Biochemist: What is the target, and where does the binder sit?

Structural biologist: It is a nonstructural protein, or possibly one domain of it. A nanobody covers a helical face, an adjoining loop and a strand. All structures and binding effects here are computed, not measured.

Biochemist: Here are the starting sequences, each numbered sequentially rather than by an antibody scheme.

Target: MKYFVFAIRDAKVGFMAPTVEQNAPSAVRNFEHAVQNSFSLMNSHPGDYDLYQIGTFDSDSGEIEKQLPEHLCSASDIVR

Nanobody: EVQLVESGGGLVQAGGSLRLSCVASGITISDDLMAWYRQPPGNERDWVATILDDRTFYADSVKGRFTVSRDNAKNTLYLQMNSLEPEDTATYYCWDLDENIWGQGTLVTVSS

Structure prediction before any mutation:
Amino acid sequence: MKYFVFAIRDAKVGFMAPTVEQNAPSAVRNFEHAVQNSFSLMNSHPGDYDLYQIGTFDSDSGEIEKQLPEHLCSASDIVR
Amino acid sequence: EVQLVESGGGLVQAGGSLRLSCVASGITISDDLMAWYRQPPGNERDWVATILDDRTFYADSVKGRFTVSRDNAKNTLYLQMNSLEPEDTATYYCWDLDENIWGQGTLVTVSS
């Protein structure tokens, strides 16, 4: 089964630890939820955080394939 | 009976525009997480766009050219596709992720 690998990029630090989701819409929904948390840095400094798709994961083989990071959304588009 | 039905596909020349529709029946799609996907010939389905509440998100390859929208009164999801390129040739599917229901797809062919 094919999964996708996502990571949030912090403009000040670099990419945060990646997560695996079944599809991009689910990753976007999870990112939105995290950004809406009023105690998170992503809520208070949304200009610094963006969500990217960075690879794939095959659950049958255990193989991870990288891709050029594809931008999915900005935290500043969520905290408006 | 629950279904999503896409329409509006066809043959268009590069630089042209199409508007796809996805009409839902048996469910109400307002406030659902919805997406458009496309499957180019001989390839897997690729994410195109997502709508969540009143927010929209796009793959880089279509950003600025495609616009997703939802008309709750008509229970319909739309994809406005502008500045079409041959690489946009694919079967386009709508997906209601909350109900886990796909449409049957509508073919878009972009000729050079």

Each mutant is compared with the parent, the best design so far. Does the nanobody swap R55G hurt binding?

Structural biologist: Yes, it is predicted to. In CDR2, R55 forms a salt bridge with target E32, and touches target I78 and hydrogen-bonds to its backbone. Glycine has no side chain to do this, and the mutant finds no reliable pose.

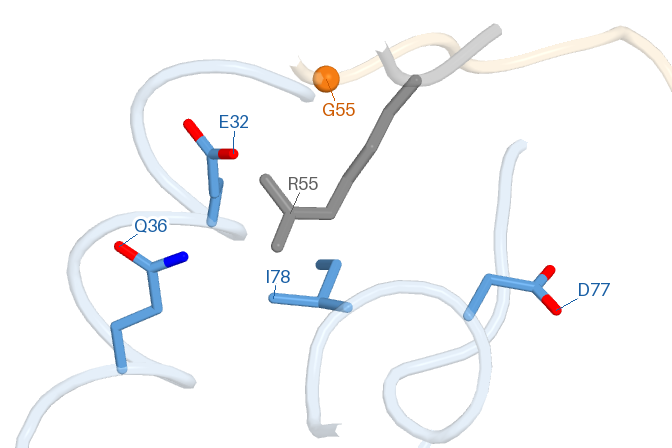
R55G near target E32 and I78, with the old side chain gray, the new one orange and target residues blue. Throughout, dashed lines are the polar contacts of just the one model drawn; a bond that most other predictions lack is treated as absent in the text.

Biochemist: Is R55S with F57Y better, worse or a tie?

Structural biologist: Worse, by prediction. Serine lacks arginine's charge and reach, while tyrosine adds a hydroxyl to a CDR2 ring lying against target V28 and C73. Either could matter, and the mutant's placement is uncertain.

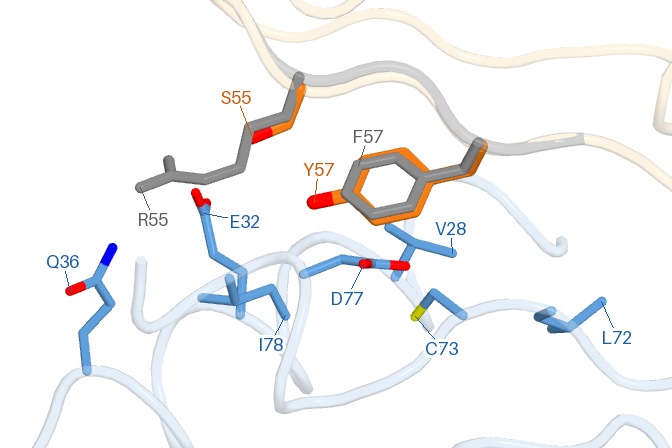
R55S and F57Y laid onto the parent's pose, near target V28, E32 and C73.

Biochemist: Does L33Y with D98W compromise recognition?

Structural biologist: Yes, severely in the prediction. L33 in CDR1 rests against target P25 and R29, and D98 in CDR3 pairs with that arginine. No dependable pose emerges, perhaps because the rings crowd this spot and remove the charge.

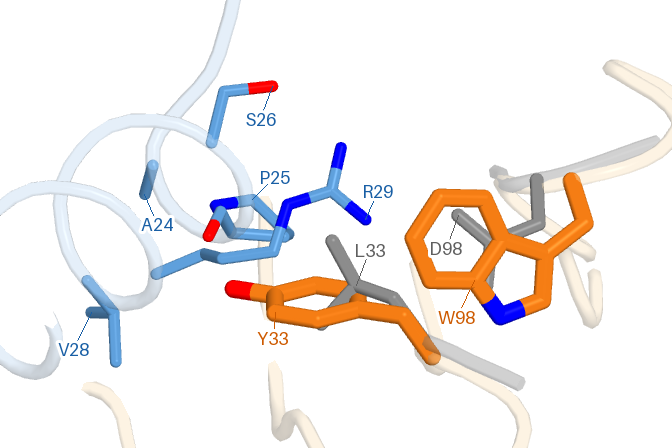
L33Y and D98W laid onto the parent's pose, near target P25 and R29.

Biochemist: Briefly, F57L with L97F?

Structural biologist: Predicted binding is greatly impaired. F57 gives up its ring beside target V28 and C73, while L97 in CDR3 gains one where it meets target P25. Both stay hydrophobic, so shape may be the issue, but the new pose is unresolved.

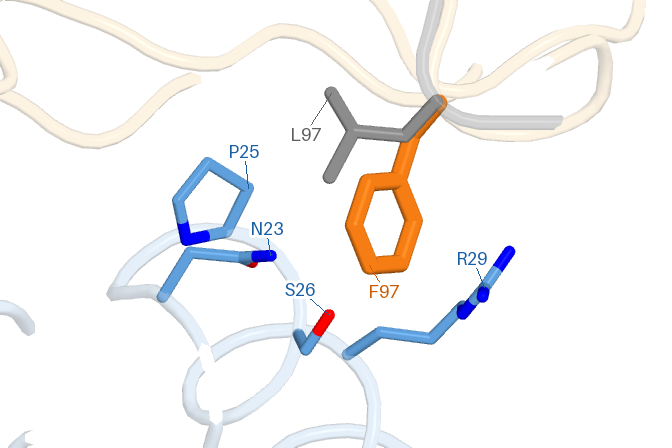
L97F laid onto the parent's pose, near target P25 and S26.

Biochemist: Do Y58L, L97V and N100D together hurt or help?

Structural biologist: They are predicted to help, and this becomes the parent. The smaller V97 still meets target P25. Position 58 in CDR2 only grazes the target, and 100 in CDR3 has no lasting contact. Elsewhere, framework K63 gains a salt bridge to target D77 and F57 reaches target E32, while D53 no longer sits near that like charge. L52 loses its contact with E32, and R55 its backbone bond to I78. No single swap can take the credit.

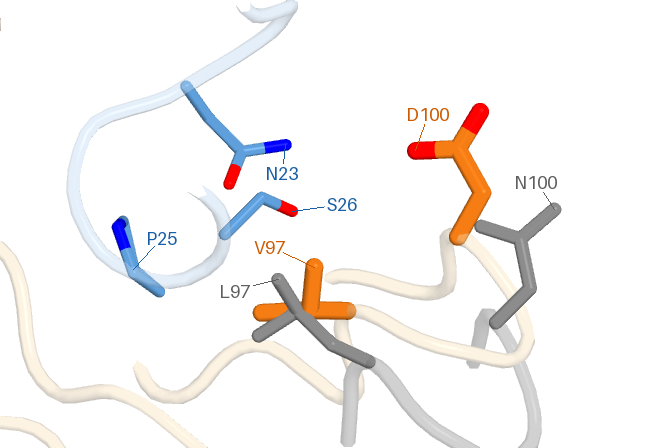
L97V and N100D, with target N23, P25 and S26.

Biochemist: Does D98F hurt binding?

Structural biologist: Yes, a large loss is predicted, with no trustworthy pose. Phenylalanine cannot replace the salt bridge to target R29. Since this swap comes alone, it suggests the aspartate matters, though added bulk may contribute.

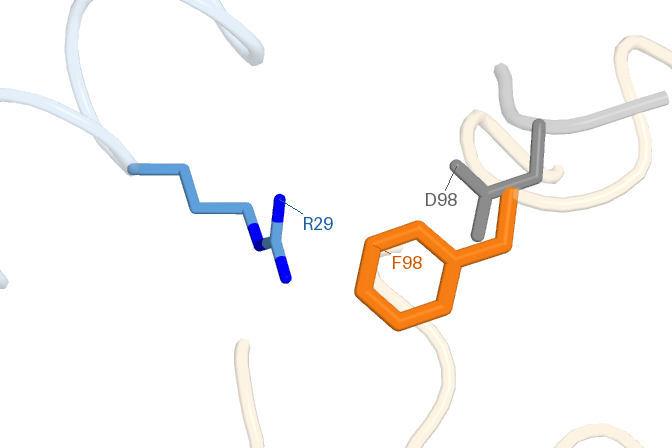
D98F beside target R29.

Biochemist: How would you tag T50P with F57S?

Structural biologist: Far worse, as computed, and the nanobody sits differently. T50 in CDR2 lay against target P25, whereas proline only brushes target L72. S57 hydrogen-bonds to target D77, probably a poor exchange for a ring covering target V28, E32, C73 and I78. Proline may also distort the backbone.

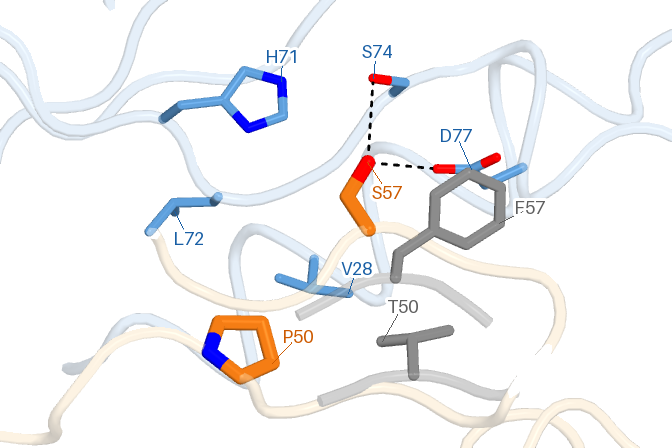
T50P and F57S with the parent laid onto the new pose, near target V28, L72 and D77.

Biochemist: Does L33V compromise recognition?

Structural biologist: Yes, predicted recognition falls sharply, and no clear pose remains. Valine is shorter and branches nearer the backbone, so it may not span target P25 and R29 as leucine does.

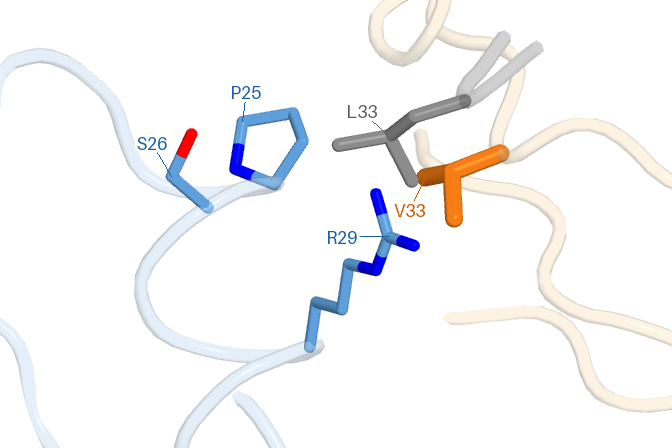
L33V near target P25 and R29.

Biochemist: In short, L33F, R55K and D98N?

Structural biologist: They heavily impair predicted binding. Lysine keeps the charge facing target E32, but asparagine removes the one facing target R29, and phenylalanine enlarges the contact beside target P25. Without a credible pose, I cannot separate their effects.

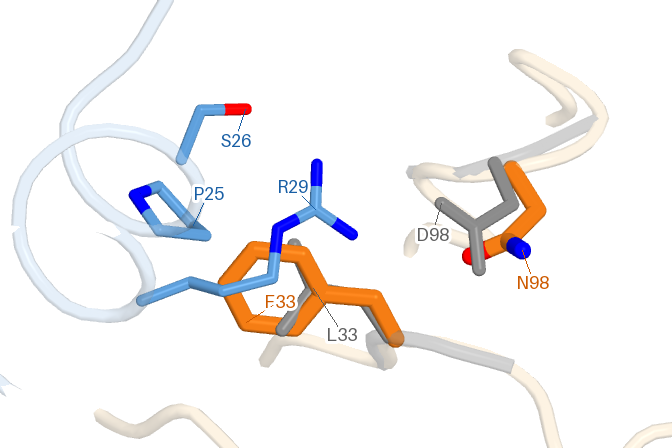
L33F and D98N laid onto the parent's pose, near target P25 and R29.

Biochemist: Does D54S with R55G hurt or help?

Structural biologist: It helps in the prediction, giving a new parent. G55 surrenders the salt bridge to target E32, but S54 hydrogen-bonds to it where D54 made no lasting contact, and L52 touches it again. R55G alone fared worse in the starting design. Perhaps arginine becomes dispensable once the neighboring acid turns into a hydrogen-bond donor, though the earlier swaps may matter too.

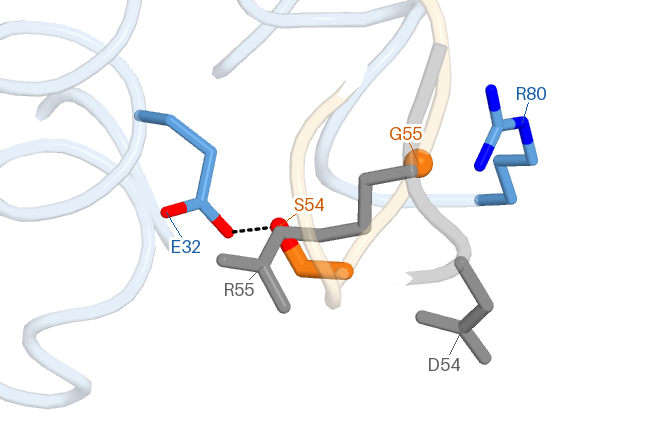
D54S and R55G near target E32 and R80.

Biochemist: Does the nanobody swap D32H hurt binding?

Structural biologist: No, predicted binding is essentially unchanged, so the parent stays. Neither residue at this CDR1 position keeps contact with the target, which probably explains the tolerance.

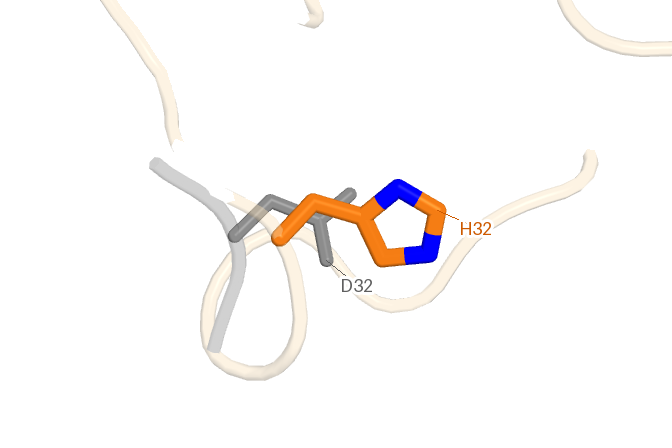
D32H, with no target residue close enough to draw.

Biochemist: Better, worse or a tie for S54P with L58W?

Structural biologist: Far worse, as modelled. Proline cannot donate serine's hydrogen bond to target E32, and L52 loses touch with that residue too. W58 only skims target L72, as leucine did. The changes around E32 are a plausible cause, but neither swap is isolated.

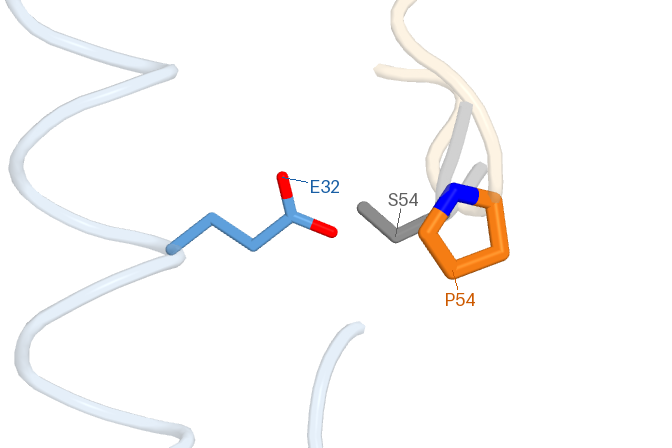
S54P beside target E32.

Biochemist: Do L33W, S54D and D98E compromise recognition?

Structural biologist: Yes, badly by prediction, and the pose is indeterminate. Tryptophan adds bulk by target P25, aspartate replaces the donor to target E32 with a like charge, and glutamate lengthens the acid facing target R29. Any could contribute.

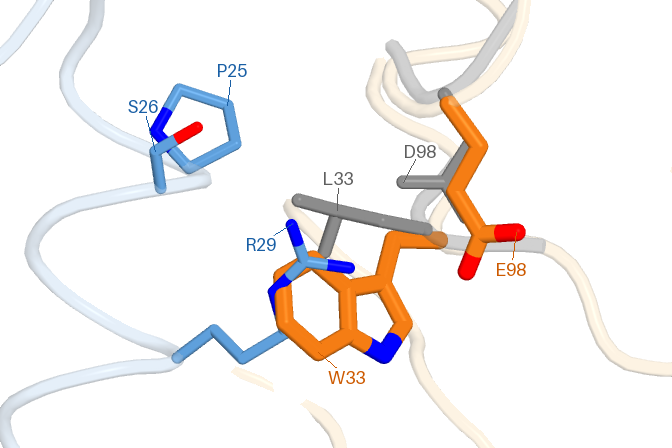
L33W and D98E laid onto the parent's pose, near target P25 and R29.

Biochemist: Briefly, T50I and binding?

Structural biologist: It improves predicted binding and is carried forward. Isoleucine keeps threonine's contact with target P25 and also reaches target V28, so a larger nonpolar side chain seems to suit this hydrophobic patch. The gain comes even though A35 and W47 lose contact with P25, F57 leaves target E32, and framework D46 approaches the like charge of target E70.

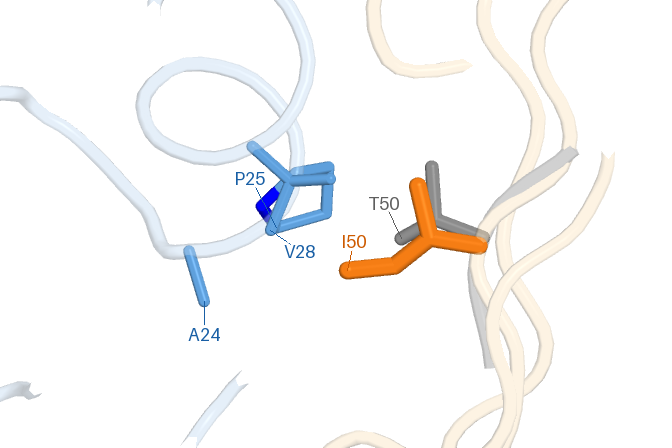
T50I near target A24, P25 and V28.

Biochemist: Does L33I hurt or help?

Structural biologist: It is expected to hurt. Isoleucine retains target R29 but misses target P25. Nanobody Y37 also loses P25, L52 loses target E32, and D98's salt bridge breaks. New contacts from W47 to target E70 and I50 to target A24 apparently do not compensate. The two side chains are isomers, which points to shape.

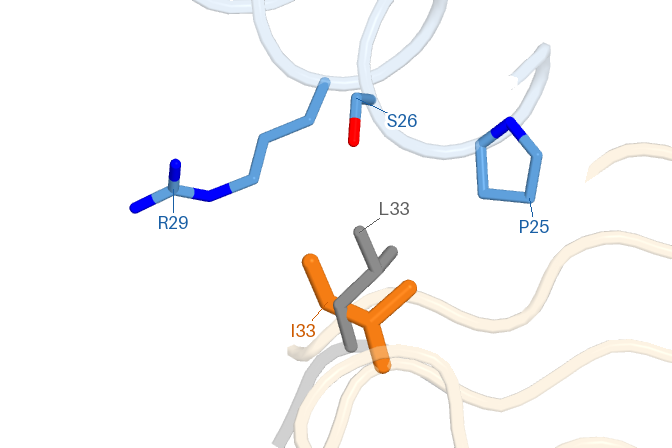
L33I near target P25 and R29.

Biochemist: Does L33Q with S54Q hurt binding?

Structural biologist: Yes, the predicted loss is large. Q33 touches target R29 but not P25, and the longer Q54 hydrogen-bonds to target Q36 instead of E32. D98's salt bridge goes, L52 trades target E32 for V28, and I50 picks up target A24. Glutamine seems a poor stand-in at one or both positions.

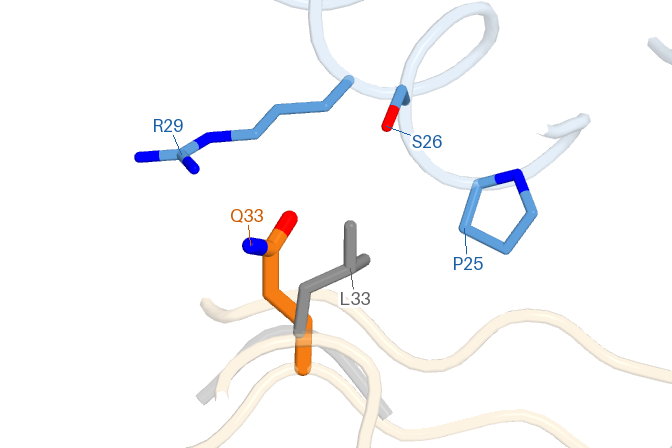
L33Q near target P25 and R29.

Biochemist: Which tag fits L33P, A35T and S54L?

Structural biologist: Far worse, computationally. P33 leaves target P25 and scarcely reaches R29, though T35 in CDR1 meets P25 more fully than alanine did. L54 lies against target E32 and Q36 without serine's hydrogen bond. The added contacts apparently cannot offset the losses.

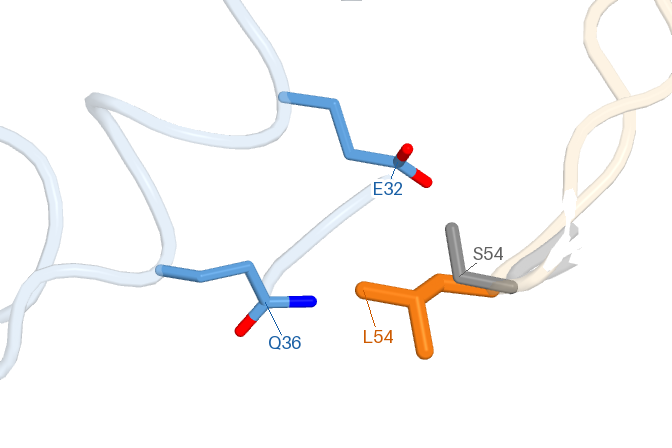
S54L near target E32 and Q36.

Biochemist: Does L33E with V97W compromise recognition?

Structural biologist: Yes, greatly in the prediction. E33 gives up target P25 and forms a salt bridge to R29, while D98 loses its own. W97 spreads from P25 onto target S26 and R29, and I50 gains target A24, but Y37 loses P25 and L52 loses target E32. The new contacts may simply displace better ones.

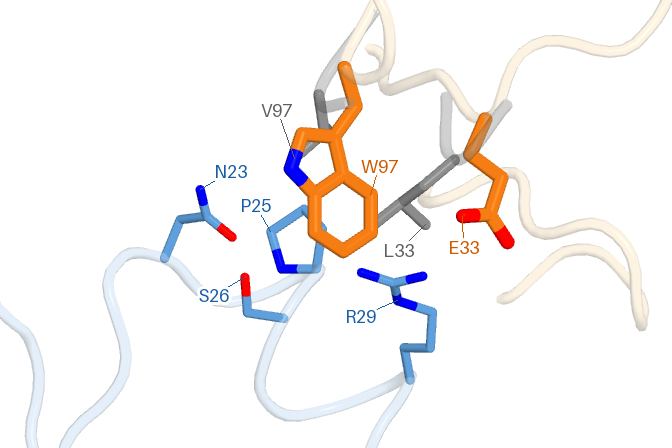
L33E and V97W near target P25, S26 and R29.

Biochemist: In brief, L52F, V97F and D98N?

Structural biologist: Predicted binding is strongly impaired, with no settled pose. Rings replace L52, which rests on target R29 and E32, and V97, beside target P25. Asparagine removes the charge pairing with R29. Crowding, lost attraction or both could be responsible.

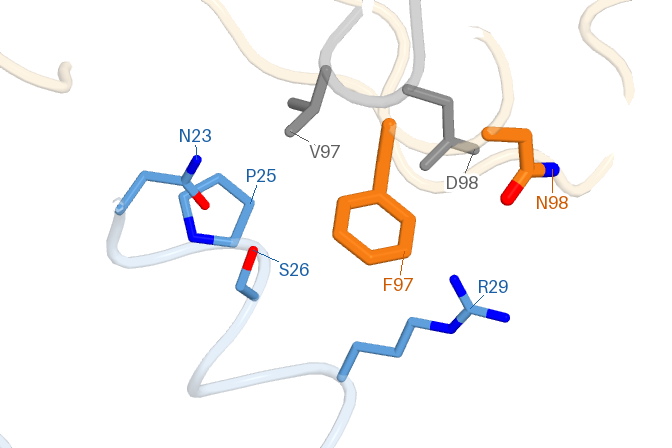
V97F and D98N laid onto the parent's pose, near target P25 and R29.

Biochemist: Which design is best overall?

Structural biologist: The one carrying T50I, D54S, R55G, Y58L, L97V and N100D. Its predicted binding is far better than the start's, and its modelled interface is well defined.

Final nanobody: EVQLVESGGGLVQAGGSLRLSCVASGITISDDLMAWYRQPPGNERDWVAIILDSGTFLADSVKGRFTVSRDNAKNTLYLQMNSLEPEDTATYYCWDVDEDIWGQGTLVTVSS

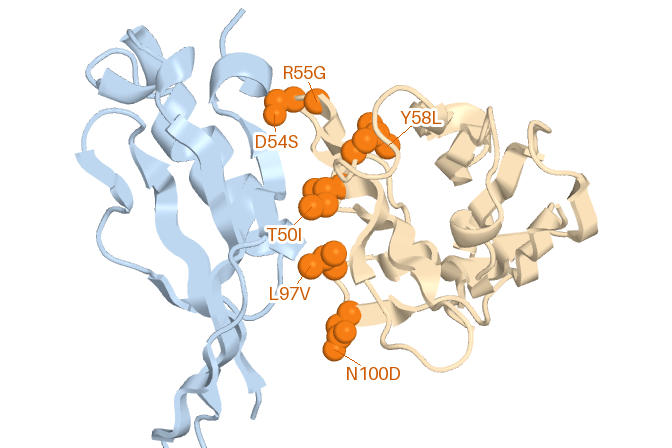
The final complex, with the target pale blue, the nanobody pale orange and side chains that differ from the start as orange spheres.

Biochemist: So what does this target want from a binder?

Structural biologist: The predictions favor a closely fitted hydrophobic surface around target P25 and V28: leucine at nanobody position 33, isoleucine at 50, a modest aliphatic residue such as valine at 97, and phenylalanine at 57, although 57 never changes alone. Nanobody Y37, W47 and W95 complete that surface.

Around it, they favor D98 paired with target R29, and L52 and a small donor, S54, against target E32, with glycine at 55. Framework D60 and K63 also engage target H71 and D77, but are never varied.

They argue against replacing L33, even conservatively, or losing D98. Large rings at 97 and prolines at 50 or 54 also look unfavorable, though those appear only alongside other swaps.